# Shaping a minibinder for a WYL domain-containing protein

The starting design is a helical minibinder of 79 residues that lies against a WYL domain-containing protein from Pirellulaceae, mainly through its third helix.

Target sequence: MNRIKSSQQASSRSHAISRVRQQVSKAMRDPDRWVIRITYRDADGVVTDRRVSPTRWKNDYLFRALCTGRGDHRQFDIRRIESIKLDNAADVLMHEGVIKK

Starting binder sequence: NRFVELITEQLERFDRRLEERDEDEDDELEEEIRRKARVLREEIQEYQRSSRSRESLISLFPRLRVIVILWDMLNDRIQ

The two are predicted to dock like this:
């Protein structure tokens, strides 16, 4: 008897990774309109919320992105992204830059 | 604007790293990075003296992205 749960989990994870890849690519192709908002699990297991502008792929899983909140450029692994949403780039830039007098 | 301040800090890092390469000379990619960074610094100063509109801020972002992409290409080539 085959393990249907195992097959469904593998397929579900593959679809999730494929969806993340598509969203990252969409923001990379139209960076004036989109950034991505992600929750990201680093190698130490710490989950953070980040808003980033993807700039290029390194391979099928790794991409480089400009971090709008930190101003630095770093690498992310789509397999460690736990959630992803496209946000309007201008809105994110205005939010990150708002400083009360 | 905090994002603009962070971009300015990133440009200062690029300048320091490029100064460490004083023996290289020149390299079209490095020269292009220097030229684009100089223009972007002038545009940031102009933005900070202006009404700081949404359109002005949006226009700086693609310019930073190009510099960051060029810098990554330079680092990939020179290790």
């Amino acid at each position: 008897m085959n393990r249907i749960k195992s097959s469904q989990q593998a397929s579900s994870r593959s679809h999730a990774i494929s969806r993340v890849r598509q969203q990252v690519s969409k923001a990379m192709r139209d960076p004036d309109r989109w950034v991505i908002r992600i929750t990201y699990r680093d190698a130490d297991g710490v989950v953070t919320d980040r808003r980033v502008s993807p700039t290029r792929w390194k391979n099928d899983y790794l991409f480089r992105a400009l971090c709008t909140g930190r101003g630095d450029h770093r690498q992310f692994d789509i397999r460690r992204i736990e959630s992803i949403k496209l946000d309007n780039a201008a809105d994110v830039l205005m939010h990150e830059g708002v400083i009360k007098k | 604007n905090r994002f603009v301040e962070l971009i300015t800090e990133q440009l200062e890092r690029f300048d320091r790293r490029l100064e460490e390469r004083d023996e290289d000379e020149d390299d079209e990619l490095e020269e292009e990075i220097r030229r684009k960074a100089r223009v972007l610094r002038e545009e940031i100063q102009e933005y900070q003296r202006s009404s700081r509109s949404r359109e002005s801020l949006i226009s700086l972002f693609p310019r930073l992205r190009v510099i960051v992409i060029l810098w990554d290409m330079l680092n990939d080539r020179i290790q």

Along that helix, binder R54, L57 and I58 meet a helical patch of the target around A90 and M94. Binder F61, L64 and R65 lie over strands carrying target S53 and L66, while binder D72 and D76 pair with target arginines. The first helix adds contacts near target R70, L93 and I99.

All structures and binding effects here are computed estimates, still to be confirmed by experiment. Each mutant is compared with the template, the best design up to that point. Substitutions always refer to the binder.

## 1. What do R2L and P62R do together?

They are predicted to stabilize the complex greatly. In the first helix, L2 rests against target G97 and K100, where R2 met I99. In the third, P62 only grazed target D32, whereas R62 forms a salt bridge with it. Binder R54 also gains a hydrogen bond to target N88, and binder I58 reaches target D32 and A89.

Replacing proline may relieve strain in the helix as well as add a charge pair, but the credit cannot be divided. Both substitutions enter the template.

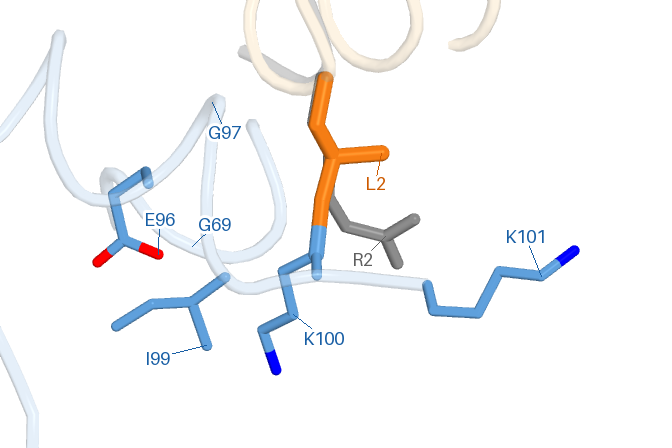
R2L is shown near target G97, I99 and K100, with the old side chain gray, the new one orange and target residues blue. The close-ups each come from a single predicted structure, whose polar contacts are dashed; the text counts only contacts that most of the models share.

## 2. How does the binder fare with F61H and V68I?

The prediction is essentially unchanged, and the template stays. Binder F61 lies against target S53, L66, T68 and L93. Histidine keeps L93, meets P31 and hydrogen bonds to S53, but gives up L66 and T68. Meanwhile binder I68 touches target L66 as well as H73. New contacts may be offsetting those lost with the larger, nonpolar ring.

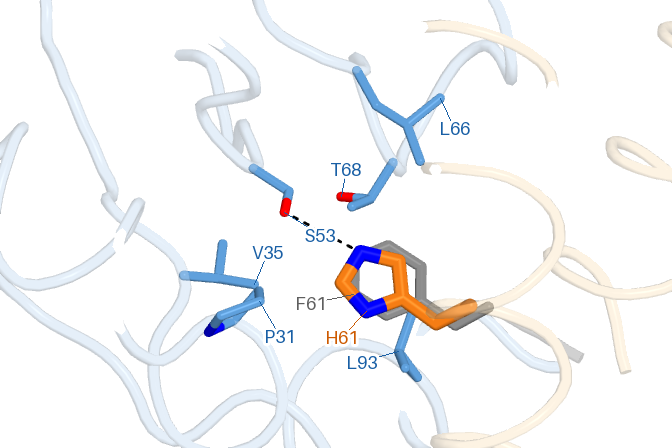
F61H is shown with target P31, S53, L66, T68 and L93.

## 3. What happens with F14W?

This mutant comes out ahead in the prediction and becomes the template. Neither ring at this first-helix position touches the target steadily, and binder L2 loses its contact with target K100, so the contacts do not explain the gain. Tryptophan might improve packing within the binder itself.

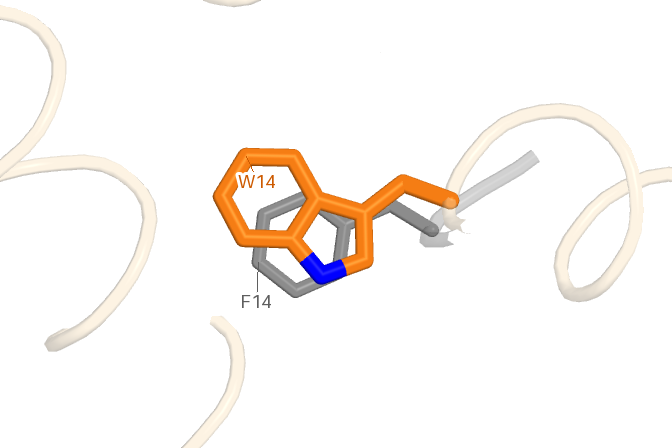
F14W is shown with no target residue close enough to draw.

## 4. What is the effect of E5R with Y47W?

The pair is expected to hurt and is dropped. These positions, in the first and second helices, have no steady contact with the target before or after. Elsewhere, binder D72 moves against target R64, and binder V68 loses a backbone hydrogen bond to target H73. Those small shifts offer no clear explanation.

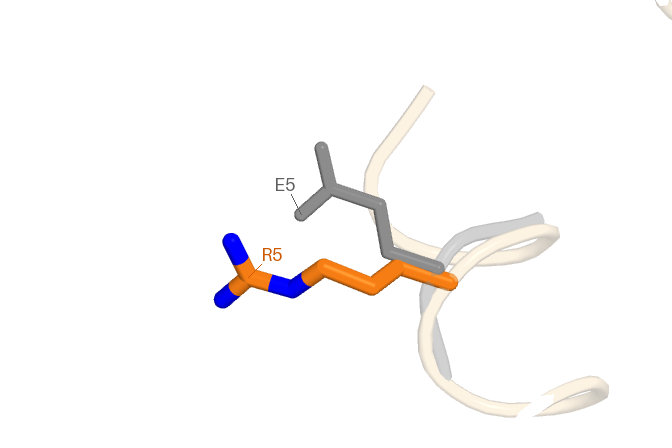
E5R is shown with no target residue near enough to appear.

## 5. Where do L2M and R54Y leave the design?

They leave it inferior by the score, so neither is kept. Binder M2 settles against target G97, which L2 only brushes in this template. At position 54, tyrosine preserves the contacts with target A90 and M94 but loses arginine's salt bridge to D91 and hydrogen bond to N88. That polar loss is the likelier cause, though the methionine may contribute.

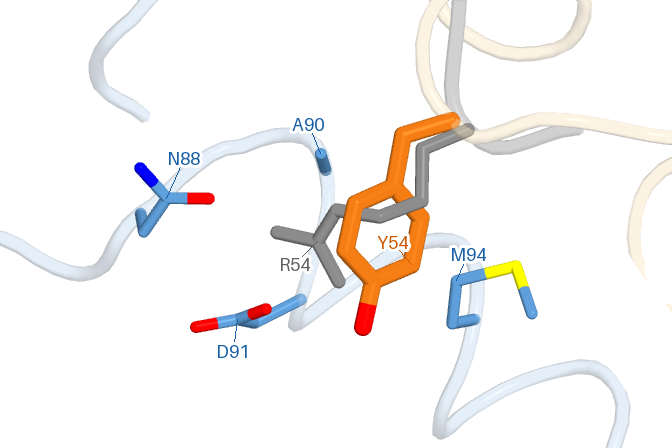
R54Y is shown with target N88, A90, D91 and M94.

## 6. How do R62E and I69M change things?

Together they are predicted to destabilize the complex, and the template stands. Binder M69 rests on target T55 just as isoleucine did. Glutamate at 62, however, replaces the salt bridge to target D32 with a close approach of two negative charges. Repulsion is a plausible reason, although this mutant does not test it alone.

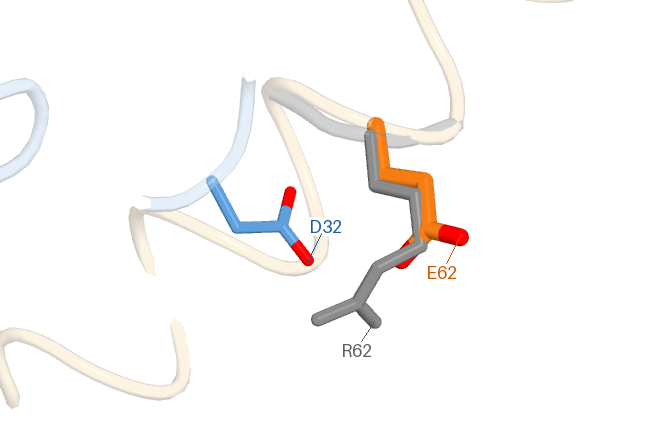
R62E is shown beside target D32.

## 7. What comes of D72W?

It falls behind in the prediction and is set aside. Binder D72, late in the third helix, forms salt bridges with target R56 and R64. Tryptophan lies against R64 and H73 but offers no negative charge, and binder D76 switches its salt bridge from R56 to R64. This basic patch appears to favor an acid over a broad aromatic surface.

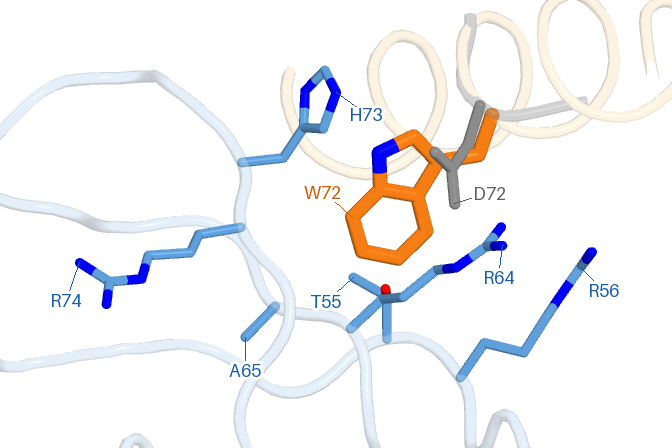
D72W is shown with target R56, R64 and H73.

## 8. What follows from R65M and V68Q?

The mutant is far inferior by the score and is discarded. It cannot be placed reliably on the target, so its new contacts are unknown. In the template, binder R65 leans on target P31 and hydrogen bonds to S53 and the backbone of P54, while binder V68 sits against target H73. Methionine cannot supply arginine's hydrogen bonds, and glutamine is longer and more polar than valine. Either could matter.

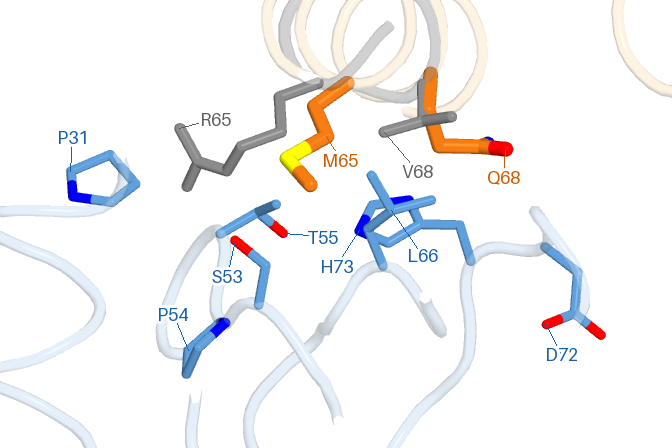
R65M and V68Q are laid onto the earlier design's pose, near target P31, S53, P54 and H73.

## 9. How does Q10L combine with I58F?

The combination is expected to hurt badly and is not kept. Binder L10 rests on target G71, which glutamine only skimmed. Binder F58 retains isoleucine's contacts with target D32, A89 and A90 and adds L93. Yet binder R54, one helical turn away, loses its hold on target N88, D91 and M94. The ring may be displacing that end of the helix, though a role for Q10L remains possible.

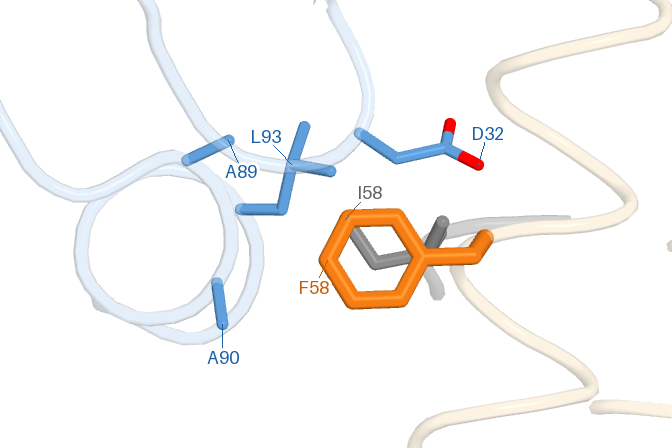
I58F is shown with target D32, A89, A90 and L93.

## 10. What about R62E alongside V68G?

These are predicted to destabilize the complex severely, and the template is retained. No trustworthy binding arrangement emerges. Glutamate again removes the positive partner of target D32, while glycine strips away the side chain facing target H73 and tends to loosen helices. The drop exceeds that for R62E with I69M, which suggests that glycine adds a cost of its own.

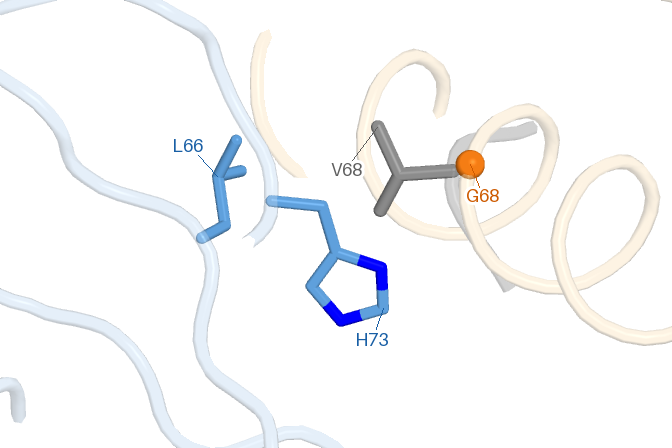
V68G is laid onto the earlier design's pose, beside target L66 and H73.

## 11. What does L6E do?

It makes little difference to the score and is not adopted. Binder L6 lies against the target loop at G69 and R70. Glutamate keeps only the R70 contact and forms no salt bridge despite the opposite charges. This first-helix position seems to tolerate a polar side chain.

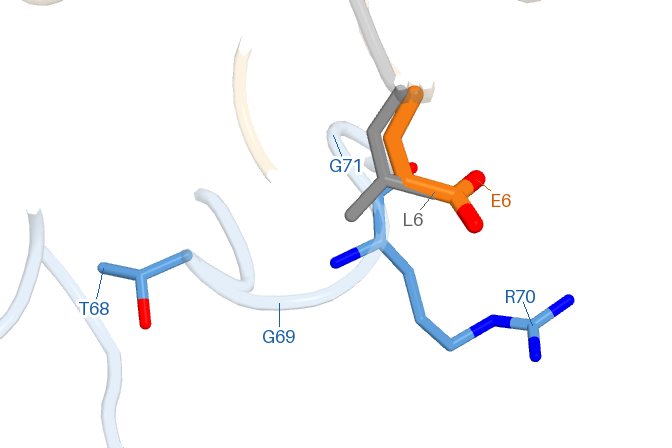
L6E is shown by the target loop from T68 to G71.

## 12. How does R65Y turn out?

It comes out far behind in the prediction and is dropped. Its position on the target is too uncertain for contacts to be read. As a lone substitution, it does show that the prediction depends heavily on residue 65. A rigid ring probably cannot reproduce the way arginine reaches target S53 and the P54 backbone with flexible hydrogen bond donors.

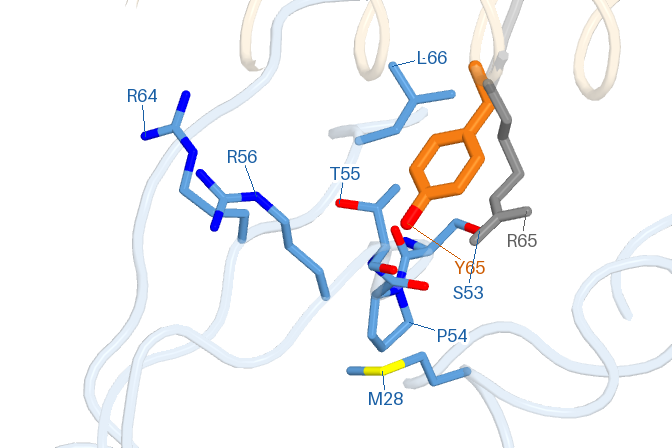
R65Y is laid onto the earlier design's pose, among target S53, P54, T55 and L66.

## 13. What is the result of L57F?

It is expected to hurt greatly, so leucine stays. Both side chains lie against target L93 and M94. Further along the helix, binder F61 loses target V35, and binder V68 loses its backbone hydrogen bond to target H73. These modest changes hardly account for so large a drop, though the ring may fit the nonpolar patch less well.

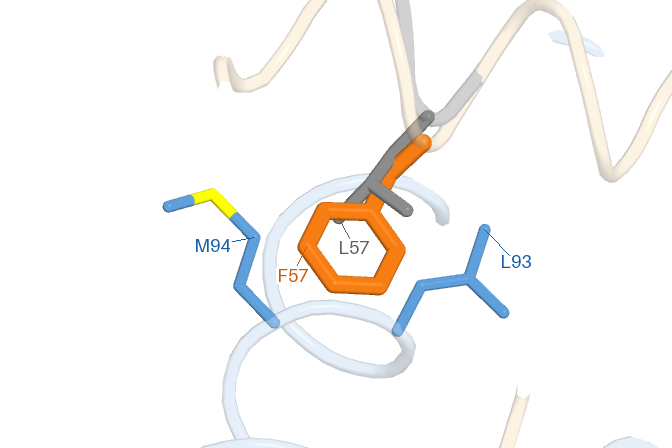
L57F is shown with target L93 and M94.

## 14. What changes with L6N and I58V?

The mutant is about level with the template in the prediction and does not replace it. Binder N6 stays against target R70 and hydrogen bonds to the G69 backbone. Binder V58 keeps target D32 and A90 but no longer reaches A89. Either both substitutions are mild, or a gain from one balances a loss from the other.

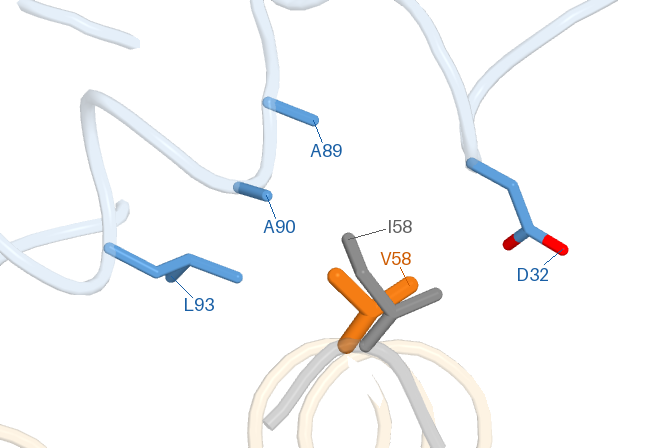
I58V is shown with target D32, A89, A90 and L93.

## 15. Where does R62L land?

It scores about the same, and arginine is retained. Leucine gives up the salt bridge and instead rests on target P31 and D32, while binder R65 gains a hydrogen bond to the target M28 backbone. The charge pair therefore appears replaceable. Binder F61 and V68 lose the same contacts as with L57F, so those losses alone are unlikely to explain that mutant's drop.

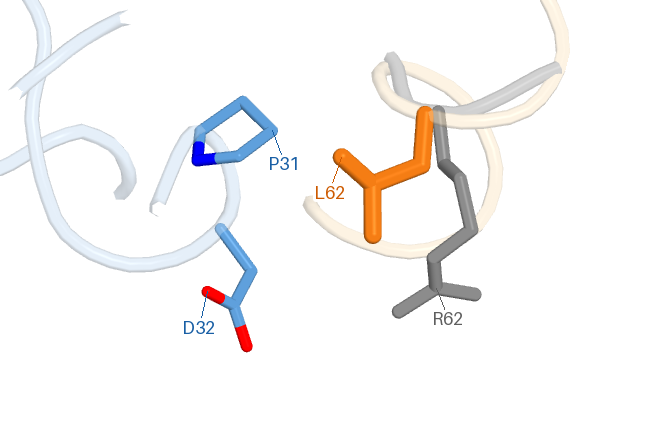
R62L is shown with target P31 and D32.

## 16. What do L6V and V68A bring?

They are predicted to stabilize the complex, and both join the template. The smaller side chains keep their partners: target G69 and R70 for binder V6, and target H73 for binder A68. Binder Q10 and R13 gain hydrogen bonds to the backbones of target D72 and R70, respectively, although R13 also nears the like charge of R70.

Less bulk may let the first helix settle closer to this loop, and alanine, unlike glycine, supports a helix. Neither substitution is tested alone.

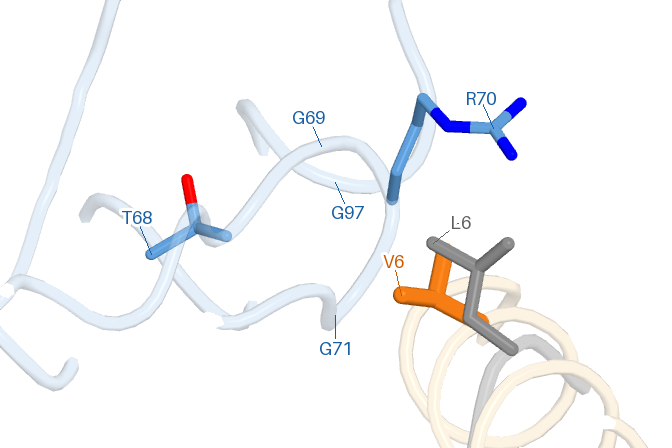
L6V is shown by target T68, G69, R70 and G71.

## 17. How does the design respond to I58K?

The mutant is inferior by the score and is not kept. Binder K58 still touches target D32 and A90, but loses A89 and forms no salt bridge with D32. Valine also lost A89 with no net penalty in its mutant, so the likelier cost is an unpaired charge at a largely nonpolar site.

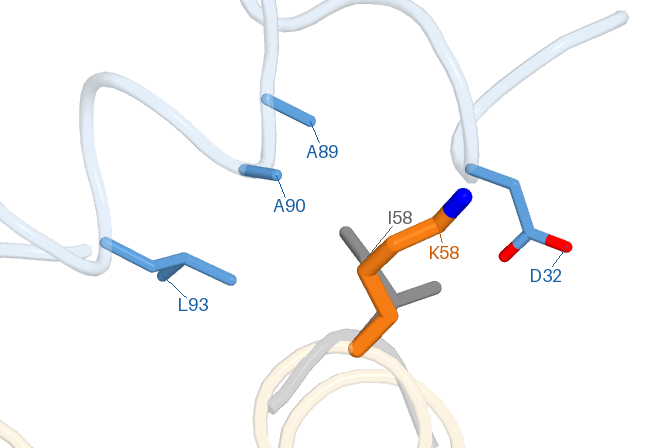
I58K is shown with target D32, A89, A90 and L93.

## What does this target want from a binder?

The best design is mutant 16, which carries R2L, L6V, F14W, P62R and V68A. It comes out far ahead of the start in the prediction, with a confidently modelled interface.

Final binder sequence: NLFVEVITEQLERWDRRLEERDEDEDDELEEEIRRKARVLREEIQEYQRSSRSRESLISLFRRLRVIAILWDMLNDRIQ

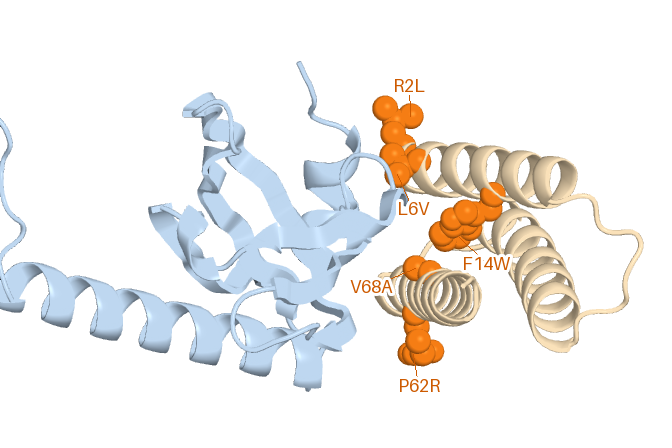
The whole final complex is shown with the target pale blue, the binder pale orange and side chains that differ from the start as orange spheres.

The predictions favor a third helix with aliphatic side chains at binder 57 and 58, against the target patch from A89 to M94, and a ring at 61 over target S53 and L93. Around these, they favor matched polar partners: binder R54 for target N88 and D91, binder R65 for target S53 and the P54 backbone, and an acid at binder 72 for target R56 and R64.

Binder 62, facing target D32, does about equally well with arginine or leucine. Compact side chains at binder 6 and 68 are favored as a pair, with the first helix hydrogen bonding to the target loop around R70. Tryptophan at binder 14 is expected to help without touching the target.

The predictions argue against phenylalanine at 57, lysine at 58, tyrosine at 65 and tryptophan at 72. On evidence from paired substitutions only, they also disfavor tyrosine at 54, phenylalanine at 58, glutamate at 62, methionine at 65, and glycine or glutamine at 68.